# Reading mutations in an antibody designed against HPr

The target is the phosphocarrier protein HPr from Bacillota.

Target sequence: MNNMNKMKIRLNATADVQEFVRAAEKCDFDIDIQYDSTIVDAKSILGIFSLGLAKIFTVNCHGENAEFVDAIQKFAVA

Starting antibody Fv, with VH and VL each numbered sequentially: VH: QVQLVQSGAEVKKPGASVKVSCKAFGYTSTIYEMHWVRQAPGQGLEWVGWILFSDGKTNYAQKFQGRVTMTRDTSISTAYMELSRLRSDDTAVYYCARLDINNLGAFIWGQGTMVTVSS VL: DIQMTQSPSSVSASVGDRVTIACRASESVDKLLNWYQQRPGKAPQLLIYAASTLASGVPSRFSGSGSGTDFTLTINSLQPEDFATYYCQQMNDLEYTFGGGTKLEIK

Modelled complex:
């Protein structure tokens, strides 16, 4: 359970959060989303809103799903 | 103190288009959603869509797809909603409302713009 | 899209009364449910967001509860300025639909 699936993303609109959470919900493993020292469940839409939007988040997957990675690429930060 | 000021009332004939403006004052964030909500006389609220002010991304209610266009001009802090092929049941007050995506409790409404569609 | 049903459509009450207004979603909206107050001739104002969190400046006599499909707005000890129409709105899917409204009238 380490750093293999860390991605940096930004969610700028309420619809971005909805799309992200829907993609995360399709995974059968835990996914964390982190800002600074705060970590929330990526499947928790209110949890993500509590972090605040338009920030750079780290996404930590505790498993692999290529469809999820593809679905969230549009939010990736270069 | 955030304030939204909308353009004045419009009277239109069926088949025409209308473009309502919403100018924002007194805010410090450039990343917010401008929502548009309408209310026919004596009726409830109906969500039309939003535009993300920073990049122009839009999200429209399916009912308005193909008839509504939302735009913005960042240089004058103004959002626009244009509704085409007007019909009498488009008669309503059209509100803009600014949602601060970093504070969902900050949802500030404009004064409304009456659009009347009649022969 | 998610249909939002409010009940009752209107209610008569007196100053000092406790009023409860219901909002039901056709499918789960989690806690992504807002309440708005609209006084006659005025724009709506946000009252409650995330089902139970009061917006800034909203008096504590207002409270919201619920998650999933069933939500409640409660107004304790009604004041004259509370006679208005109240709307719920969900923000759980891409189409942010409102309920039909509940008109609160003085008895």
């Amino acid at each position: 359970m380490n750093n293999m699936n860390k991605m940096k993303i930004r969610l700028n609109a309420t619809a971005d959060v909805q799309e992200f959470v829907r993609a995360a919900e399709k995974c059968d493993f835990d996914i964390d989303i982190q800002y600074d020292s705060t970590i929330v469940d990526a499947k928790s839409i209110l949890g993500i809103f509590s972090l605040g939007l338009a920030k750079i988040f780290t996404v930590n997957c505790h498993g692999e799903n290529a469809e999820f990675v593809d679905a969230i690429q549009k939010f990736a930060v270069a | 103190q955030v304030q939204l000021v909308q353009s004045g009332a419009e009277v239109k004939k069926p088949g025409a288009s209308v473009k309502v403006s919403c100018k924002a004052f007194g805010y410090t964030s450039t990343i917010y959603e401008m929502h548009w909500v309408r209310q026919a006389p004596g009726q409830g609220l109906e969500w039309v869509g939003w535009i993300l002010f920073s990049d122009g991304k839009t999200n429209y209610a399916q009912k308005f797809q193909g008839r509504v266009t939302m735009t913005r001009d960042t240089s004058i802090s103004t959002a626009y909603m244009e509704l085409s092929r007007l019909r009498s049941d488009d008669t309503a007050v059209y509100y803009c409302a600014r949602l601060d995506i970093n504070n969902l409790g900050a949802f500030i409404w404009g004064q409304g713009t009456m659009v009347t569609v009649s022969s | 899209d998610i249909q939002m049903t409010q009940s009752p459509s209107s209610v008569s009450a007196s100053v000092g009364d406790r009023v409860t207004i219901a909002c039901r979603a056709s499918e789960s909206v989690d806690k992504l449910l807002n309440w708005y107050q609209q006084r006659p001739g005025k724009a709506p104002q946000l009252l409650i967001y995330a089902a139970s969190t009061l917006a800034s400046g909203v008096p504590s006599r207002f409270s919201g509860s619920g998650s999933g499909t069933d939500f409640t707005l409660t107004i304790n000890s009604l004041q004259p300025e509370d006679f208005a129409t109240y709307y719920c709105q969900q923000m759980n899917d891409l189409e942010y639909t409102f309920g039909g409204g509940t008109k609160l009238e003085i008895k």

All structures and binding effects described here are computed, and none has been tested by experiment.

## 1. VH Ile101Leu / VL Tyr96Glu

What happens when an isoleucine becomes its isomer and a tyrosine becomes an acid?

Prediction: A large loss of binding. In the starting design, VH Ile101 rests against target Leu53, while VL Tyr96 hydrogen-bonds to target Thr14 and Gln18. The candidate cannot be placed reliably on HPr, so contacts cannot tell us which mutation is responsible. Neither is kept.

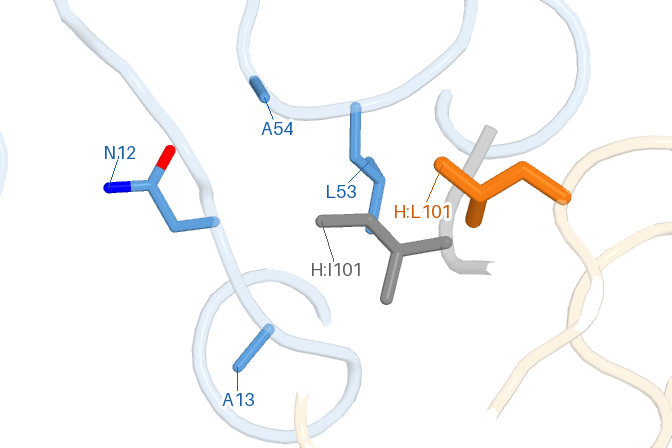
VH Ile101Leu is overlaid on the earlier pose near target Leu53 and Ala54, with the old side chain gray, the new one orange and target residues blue. Here and below, any dashes link polar atoms that lie close in one sampled model; the description keeps to bonds found in a majority of the models.

## 2. VH Lys57Arg

Does it matter which positively charged side chain sits here in CDR-H2?

Prediction: Arginine is expected to boost binding greatly. Both residues form a salt bridge with target Asp16, but arginine's longer reach and flat guanidinium group may suit the carboxylate better. This candidate becomes the best design so far.

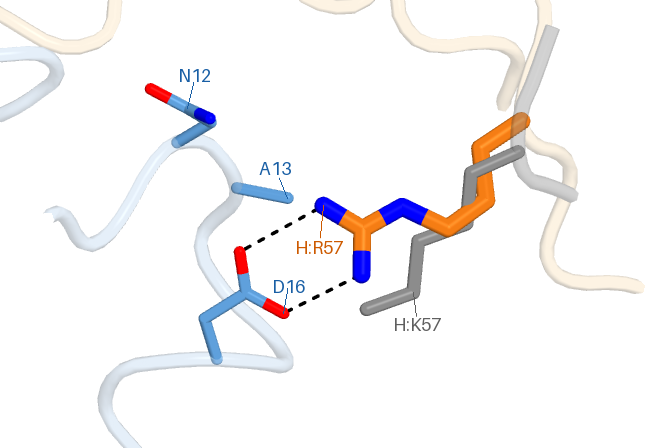
VH Lys57Arg is shown with target Asn12, Ala13 and Asp16.

## 3. VL Leu32Met/Asn92Trp

How does the light chain fare with a flexible methionine and a bulky tryptophan?

Prediction: The pair brings a predicted gain, and both mutations are carried forward. VL Met32 covers target Ile45, Leu46 and Phe49, as leucine does. VL Trp92 retains the backbone hydrogen bond to target Arg22 and adds contact with target Val21, Glu25 and Ile45. Burying more of this helical surface plausibly helps, although the two mutations' contributions cannot be separated.

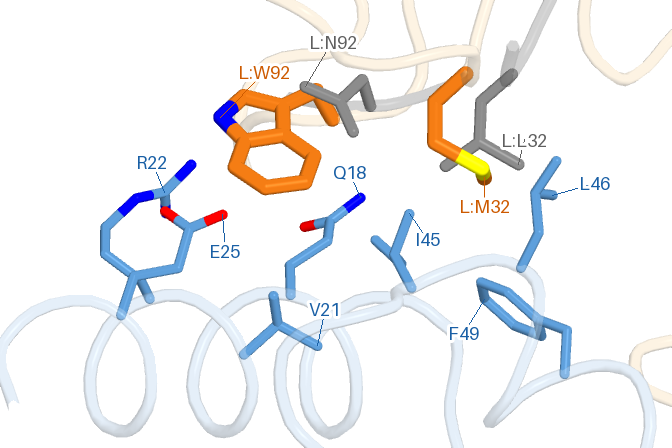
VL Leu32Met/Asn92Trp appears among target Val21, Arg22, Glu25, Ile45, Leu46 and Phe49.

## 4. VL Trp92Lys

With target Glu25 nearby, what does a positive charge do in place of the tryptophan?

Prediction: Lysine is expected to diminish binding. It forms a salt bridge with target Glu25 and still touches Ile45, but gives up the contact with target Val21 and the backbone hydrogen bond to Arg22. An ion pair must compete with water, and probably repays less than the broad ring does. Tryptophan stays.

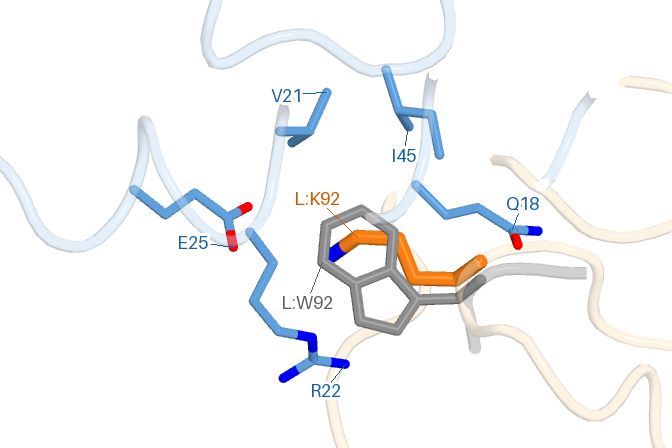
VL Trp92Lys is drawn with target Val21, Arg22, Glu25 and Ile45.

## 5. VH Arg57Leu/Asn102Gln

What follows from removing a charge in CDR-H2 while lengthening an amide in CDR-H3?

Prediction: The computed loss is large, and the pair is dropped. In the best design so far, VH Arg57 pairs with target Asp16, and VH Asn102 touches target Gly52 and hydrogen-bonds to the backbone of Leu53. Leucine cannot form a salt bridge, and glutamine may overreach, but there is no dependable model of this complex to confirm either explanation.

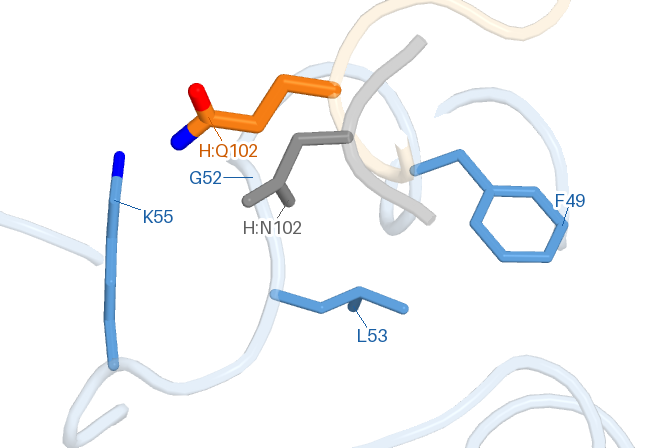
VH Asn102Gln is shown with target Phe49, Gly52, Leu53 and Lys55.

## 6. VH Trp50Thr/Leu104Phe

What if the heavy chain gives up an aromatic side chain in one loop and acquires one in another?

Prediction: The combination is modeled as severely damaging and is set aside. VH Trp50 lies against target Ala13 and Ala15, whereas threonine makes no lasting contact. VH Phe104 meets target Phe49 just as leucine does. The missing tryptophan is the likelier cause, though this candidate alone cannot establish that.

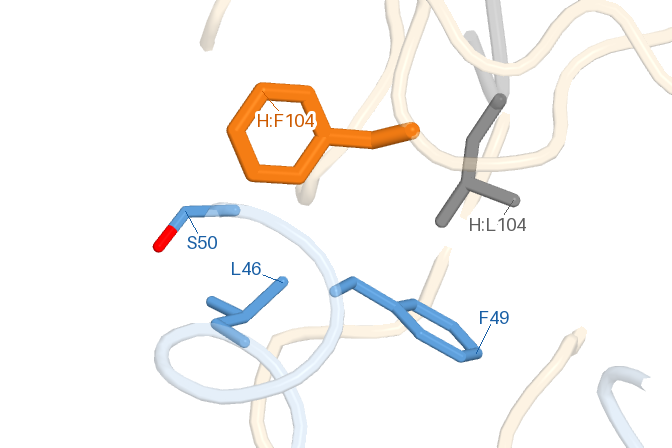
VH Leu104Phe appears beside target Leu46, Phe49 and Ser50.

## 7. VH Asn102Tyr

How does a phenol ring compare with a small amide in CDR-H3?

Prediction: A loss of binding, so asparagine remains. Tyrosine preserves the hydrogen bond to the backbone of target Leu53 and extends its packing from target Gly52 to Leu53 and Ala54. These contacts do not explain the result, a reminder that touching more of the target need not help.

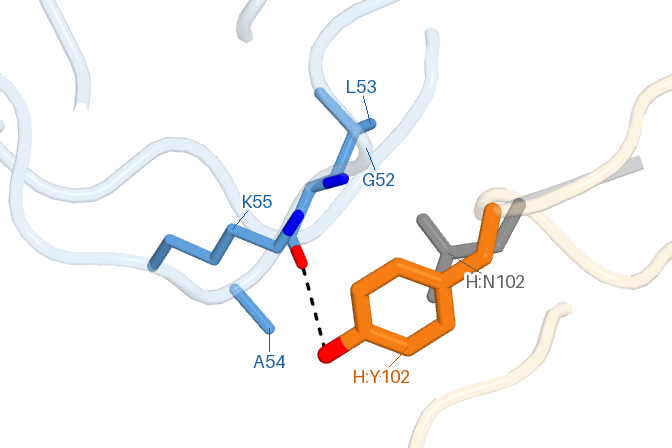
VH Asn102Tyr is drawn with target Gly52, Leu53, Ala54 and Lys55.

## 8. VL Asp93Asn

What is the effect of removing a negative charge while keeping nearly the same shape?

Prediction: Binding is expected to diminish sharply, and the mutation is rejected. VL Asp93 forms a salt bridge with target Arg22 and a backbone hydrogen bond to target Gln18, whereas asparagine only grazes them. Neighboring VL Trp92 also loses contact with target Val21, suggesting that the charge helps seat the loop.

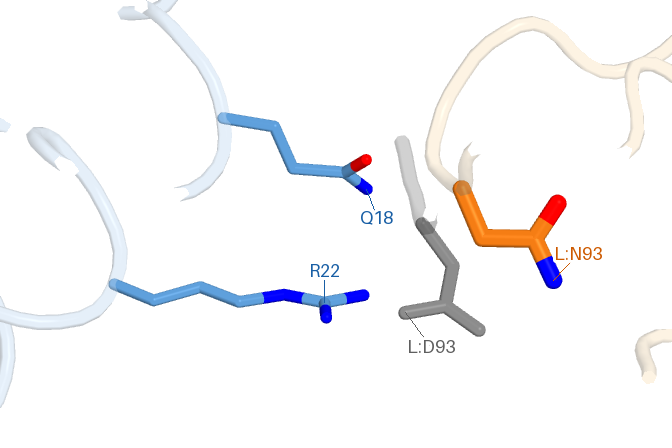
VL Asp93Asn is shown with target Gln18 and Arg22.

## 9. VH Leu104Asp

How does an acid fare in place of this CDR-H3 leucine?

Prediction: The modeled effect is damaging, so leucine stays. VH Leu104 leans on target Phe49, while aspartate finds no stable partner, probably because a carboxylate is poorly suited to a nonpolar patch. VH Ile101 now reaches target Phe49, but VL Trp92 loses its contacts with target Val21 and Glu25.

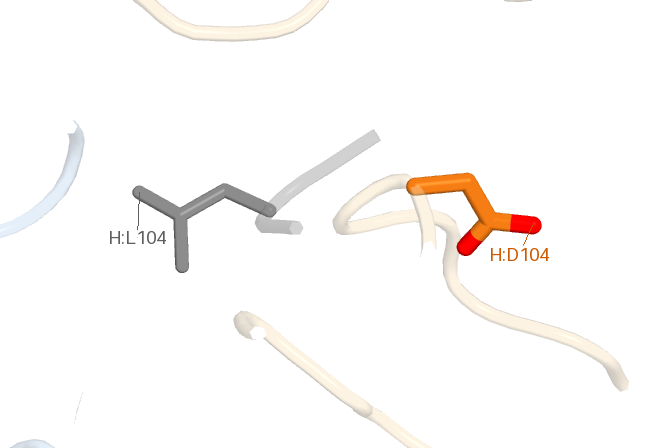
VH Leu104Asp is shown with the old binder overlaid on the new pose and no target residue close enough to draw.

## 10. VH Trp50Thr

What does the threonine from candidate 6 do by itself?

Prediction: It is enough to cause a large computed loss, and is not kept. Contact with target Ala13 and Ala15 disappears, as do backbone hydrogen bonds from VL residues 92 to 94 to target Gln18 and Arg22. The large ring may fill the space over the small alanines and thereby help position both antibody chains.

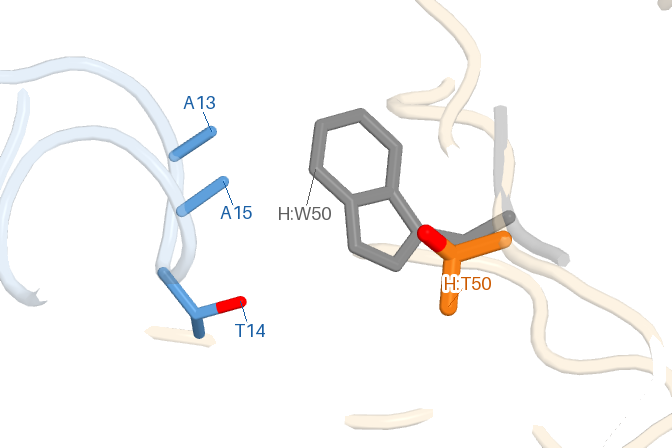
VH Trp50Thr appears with target Ala13, Thr14 and Ala15.

## 11. VL Asp93Tyr/Leu94Arg

What happens when CDR-L3 takes an aromatic ring and a positive charge side by side?

Prediction: Together they are expected to diminish binding, and both are discarded. VL Tyr93 lies against target Arg22, without aspartate's salt bridge or its backbone bond to target Gln18. VL Arg94 keeps its own backbone bond to that glutamine but lacks leucine's contact with target Ala15. Either mutation could account for the result.

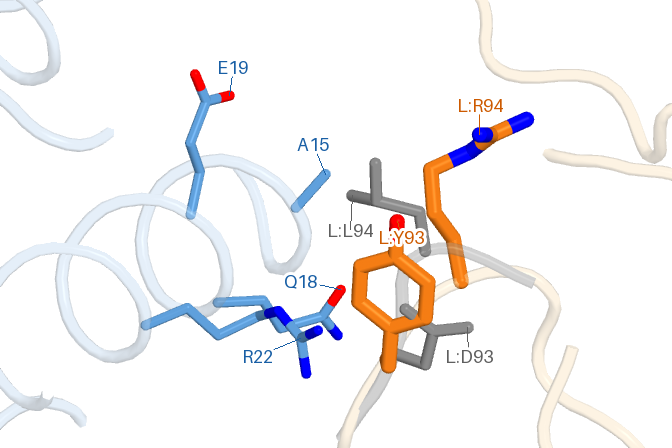
VL Asp93Tyr/Leu94Arg is drawn with target Ala15, Gln18, Glu19 and Arg22.

## 12. VH Leu52Gln

Which suits this CDR-H2 position better, a nonpolar side chain or an amide?

Prediction: Glutamine gives a predicted loss, so leucine is retained. Packing against target Asn12 and Ala13 gives way to a hydrogen bond with the backbone of that asparagine. The new bond may not repay the lost packing and the cost of stripping water from an amide.

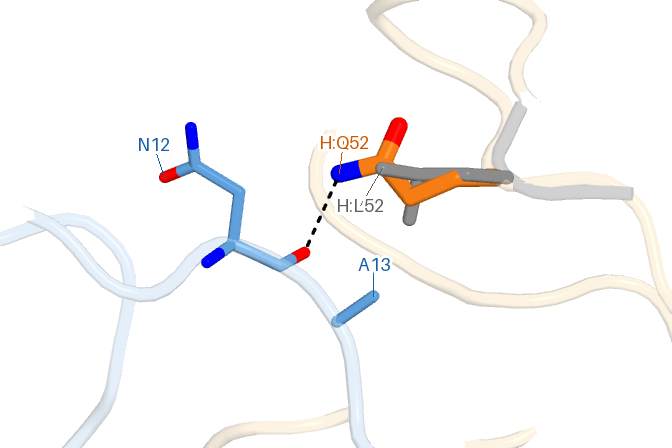
VH Leu52Gln is shown beside target Asn12 and Ala13.

## 13. VH Ile101Leu

What does the isomer swap from candidate 1 do alone?

Prediction: It is modeled as advantageous, giving a new best design so far. Leucine touches target Leu53 as isoleucine does, while VH Ile31 gains contact with target Ala54 and VH Asn102 loses contact with target Gly52. The different branching may let the loop settle more comfortably. This points to VL Tyr96Glu as the problem in candidate 1, although the surrounding sequence has since changed.

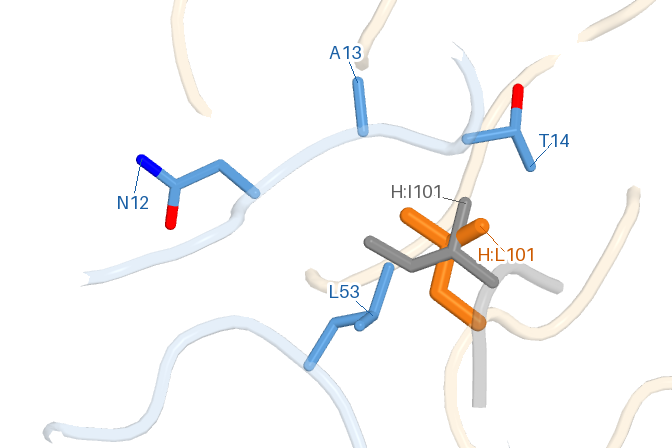
VH Ile101Leu appears with target Asn12, Ala13, Thr14 and Leu53.

## 14. VL Asp93Asn/Tyr96Lys

How does CDR-L3 respond to shedding a negative charge and adding a positive one?

Prediction: A large loss of binding, and the pair is dropped. VL Asn93 keeps the backbone bond to target Gln18 but lacks the salt bridge to target Arg22. VL Lys96 scarcely reaches target Thr14 and Gln18, which tyrosine both covers and hydrogen-bonds. Since VL Asp93Asn alone fares badly in candidate 8, lysine's share is uncertain.

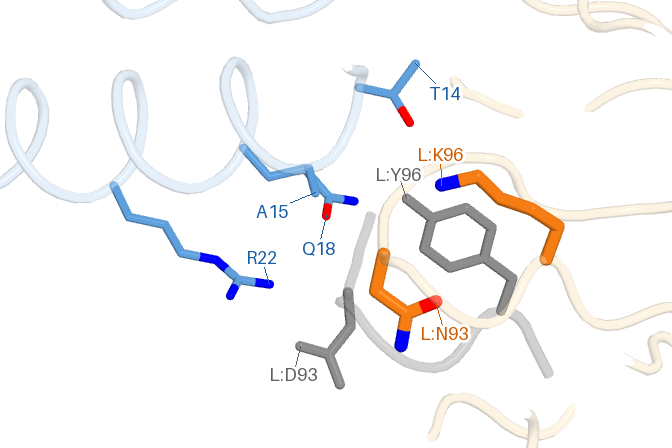
VL Asp93Asn/Tyr96Lys is drawn with target Thr14, Ala15, Gln18 and Arg22.

## 15. VL Tyr96Trp

What changes if this position stays aromatic but grows?

Prediction: Tryptophan is expected to diminish binding, so tyrosine stays. The new ring only brushes target Thr14 and Gln18, losing tyrosine's hydrogen bonds and close packing. This polar site seems to need a hydroxyl on a ring of suitable size.

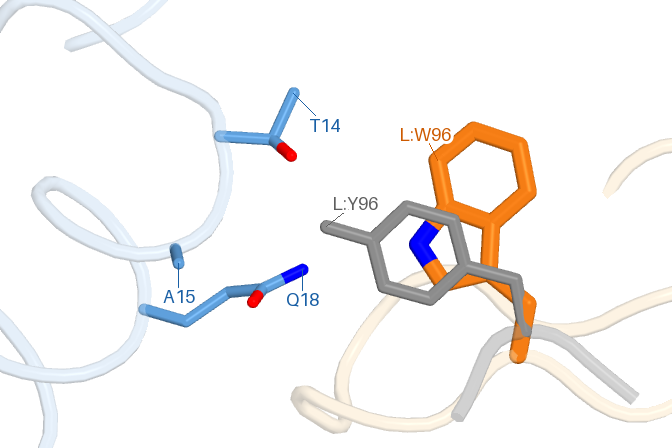
VL Tyr96Trp is shown with target Thr14, Ala15 and Gln18.

## 16. VH Asn102Tyr

How does the tyrosine from candidate 7 behave next to VH Leu101?

Prediction: This time the computed loss is large, and asparagine again remains. Tyrosine touches target Gly52 and Lys55 but lacks asparagine's hydrogen bond to the backbone of target Leu53. Farther away, VL Asp93 loses its salt bridge to target Arg22. Tyrosine fares worse with or without the backbone bond, so its bulk may be the underlying problem.

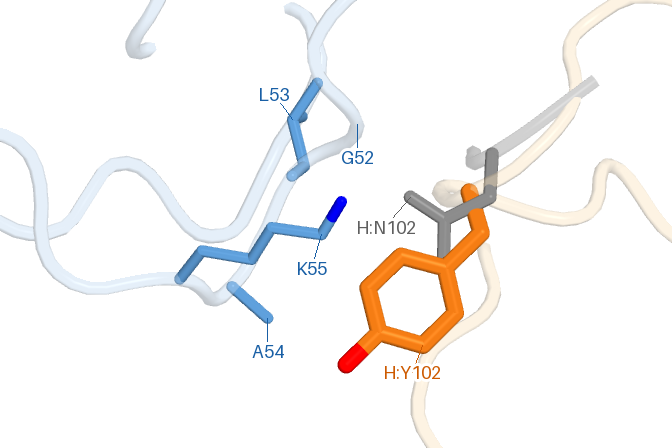
VH Asn102Tyr appears beside target Gly52, Leu53, Ala54 and Lys55.

## What HPr wants from a binder

The best design overall is candidate 13, which carries VH Lys57Arg/Ile101Leu and VL Leu32Met/Asn92Trp. It shows a large predicted gain over the start, and its interface is modeled with confidence.

Final sequence: VH: QVQLVQSGAEVKKPGASVKVSCKAFGYTSTIYEMHWVRQAPGQGLEWVGWILFSDGRTNYAQKFQGRVTMTRDTSISTAYMELSRLRSDDTAVYYCARLDLNNLGAFIWGQGTMVTVSS VL: DIQMTQSPSSVSASVGDRVTIACRASESVDKMLNWYQQRPGKAPQLLIYAASTLASGVPSRFSGSGSGTDFTLTINSLQPEDFATYYCQQMWDLEYTFGGGTKLEIK

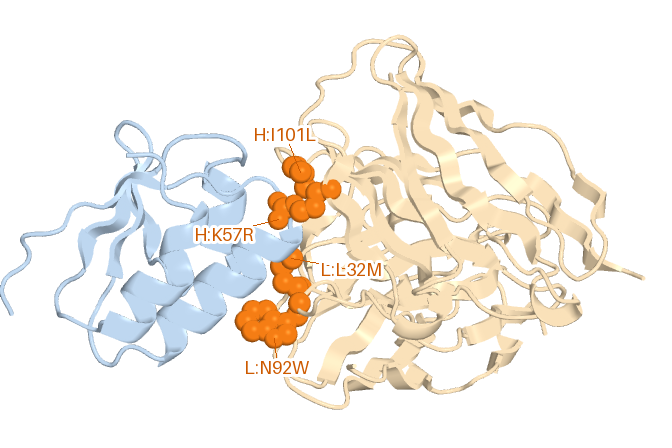
The final complex shows HPr in pale blue and the antibody in pale orange, with side chains that differ from the start as orange spheres.

The predictions favor matched charges at two sites: arginine at VH 57 for target Asp16, and aspartate at VL 93 for target Arg22. At target Thr14 and Gln18 they favor the ring and hydroxyl of VL Tyr96, accompanied by hydrogen bonds from the CDR-L3 backbone and from VH Glu33, which no candidate varies.

Around these polar contacts, the models favor nonpolar cover. VH Trp50 and Leu52 lie over target Asn12, Ala13 and Ala15, while VL Trp92, VL Met32 and VH Leu104 cover the helical patch of target Val21, Ile45, Leu46 and Phe49. At target Leu53, they prefer leucine at VH 101 for packing and a compact asparagine at VH 102 for the backbone hydrogen bond.

The predictions argue against neutralizing the salt bridges, shrinking VH Trp50, enlarging VH Asn102 or VL Tyr96, and putting polar or charged side chains at VH 52, VH 104 or VL 92, even where a new hydrogen bond or ion pair can form.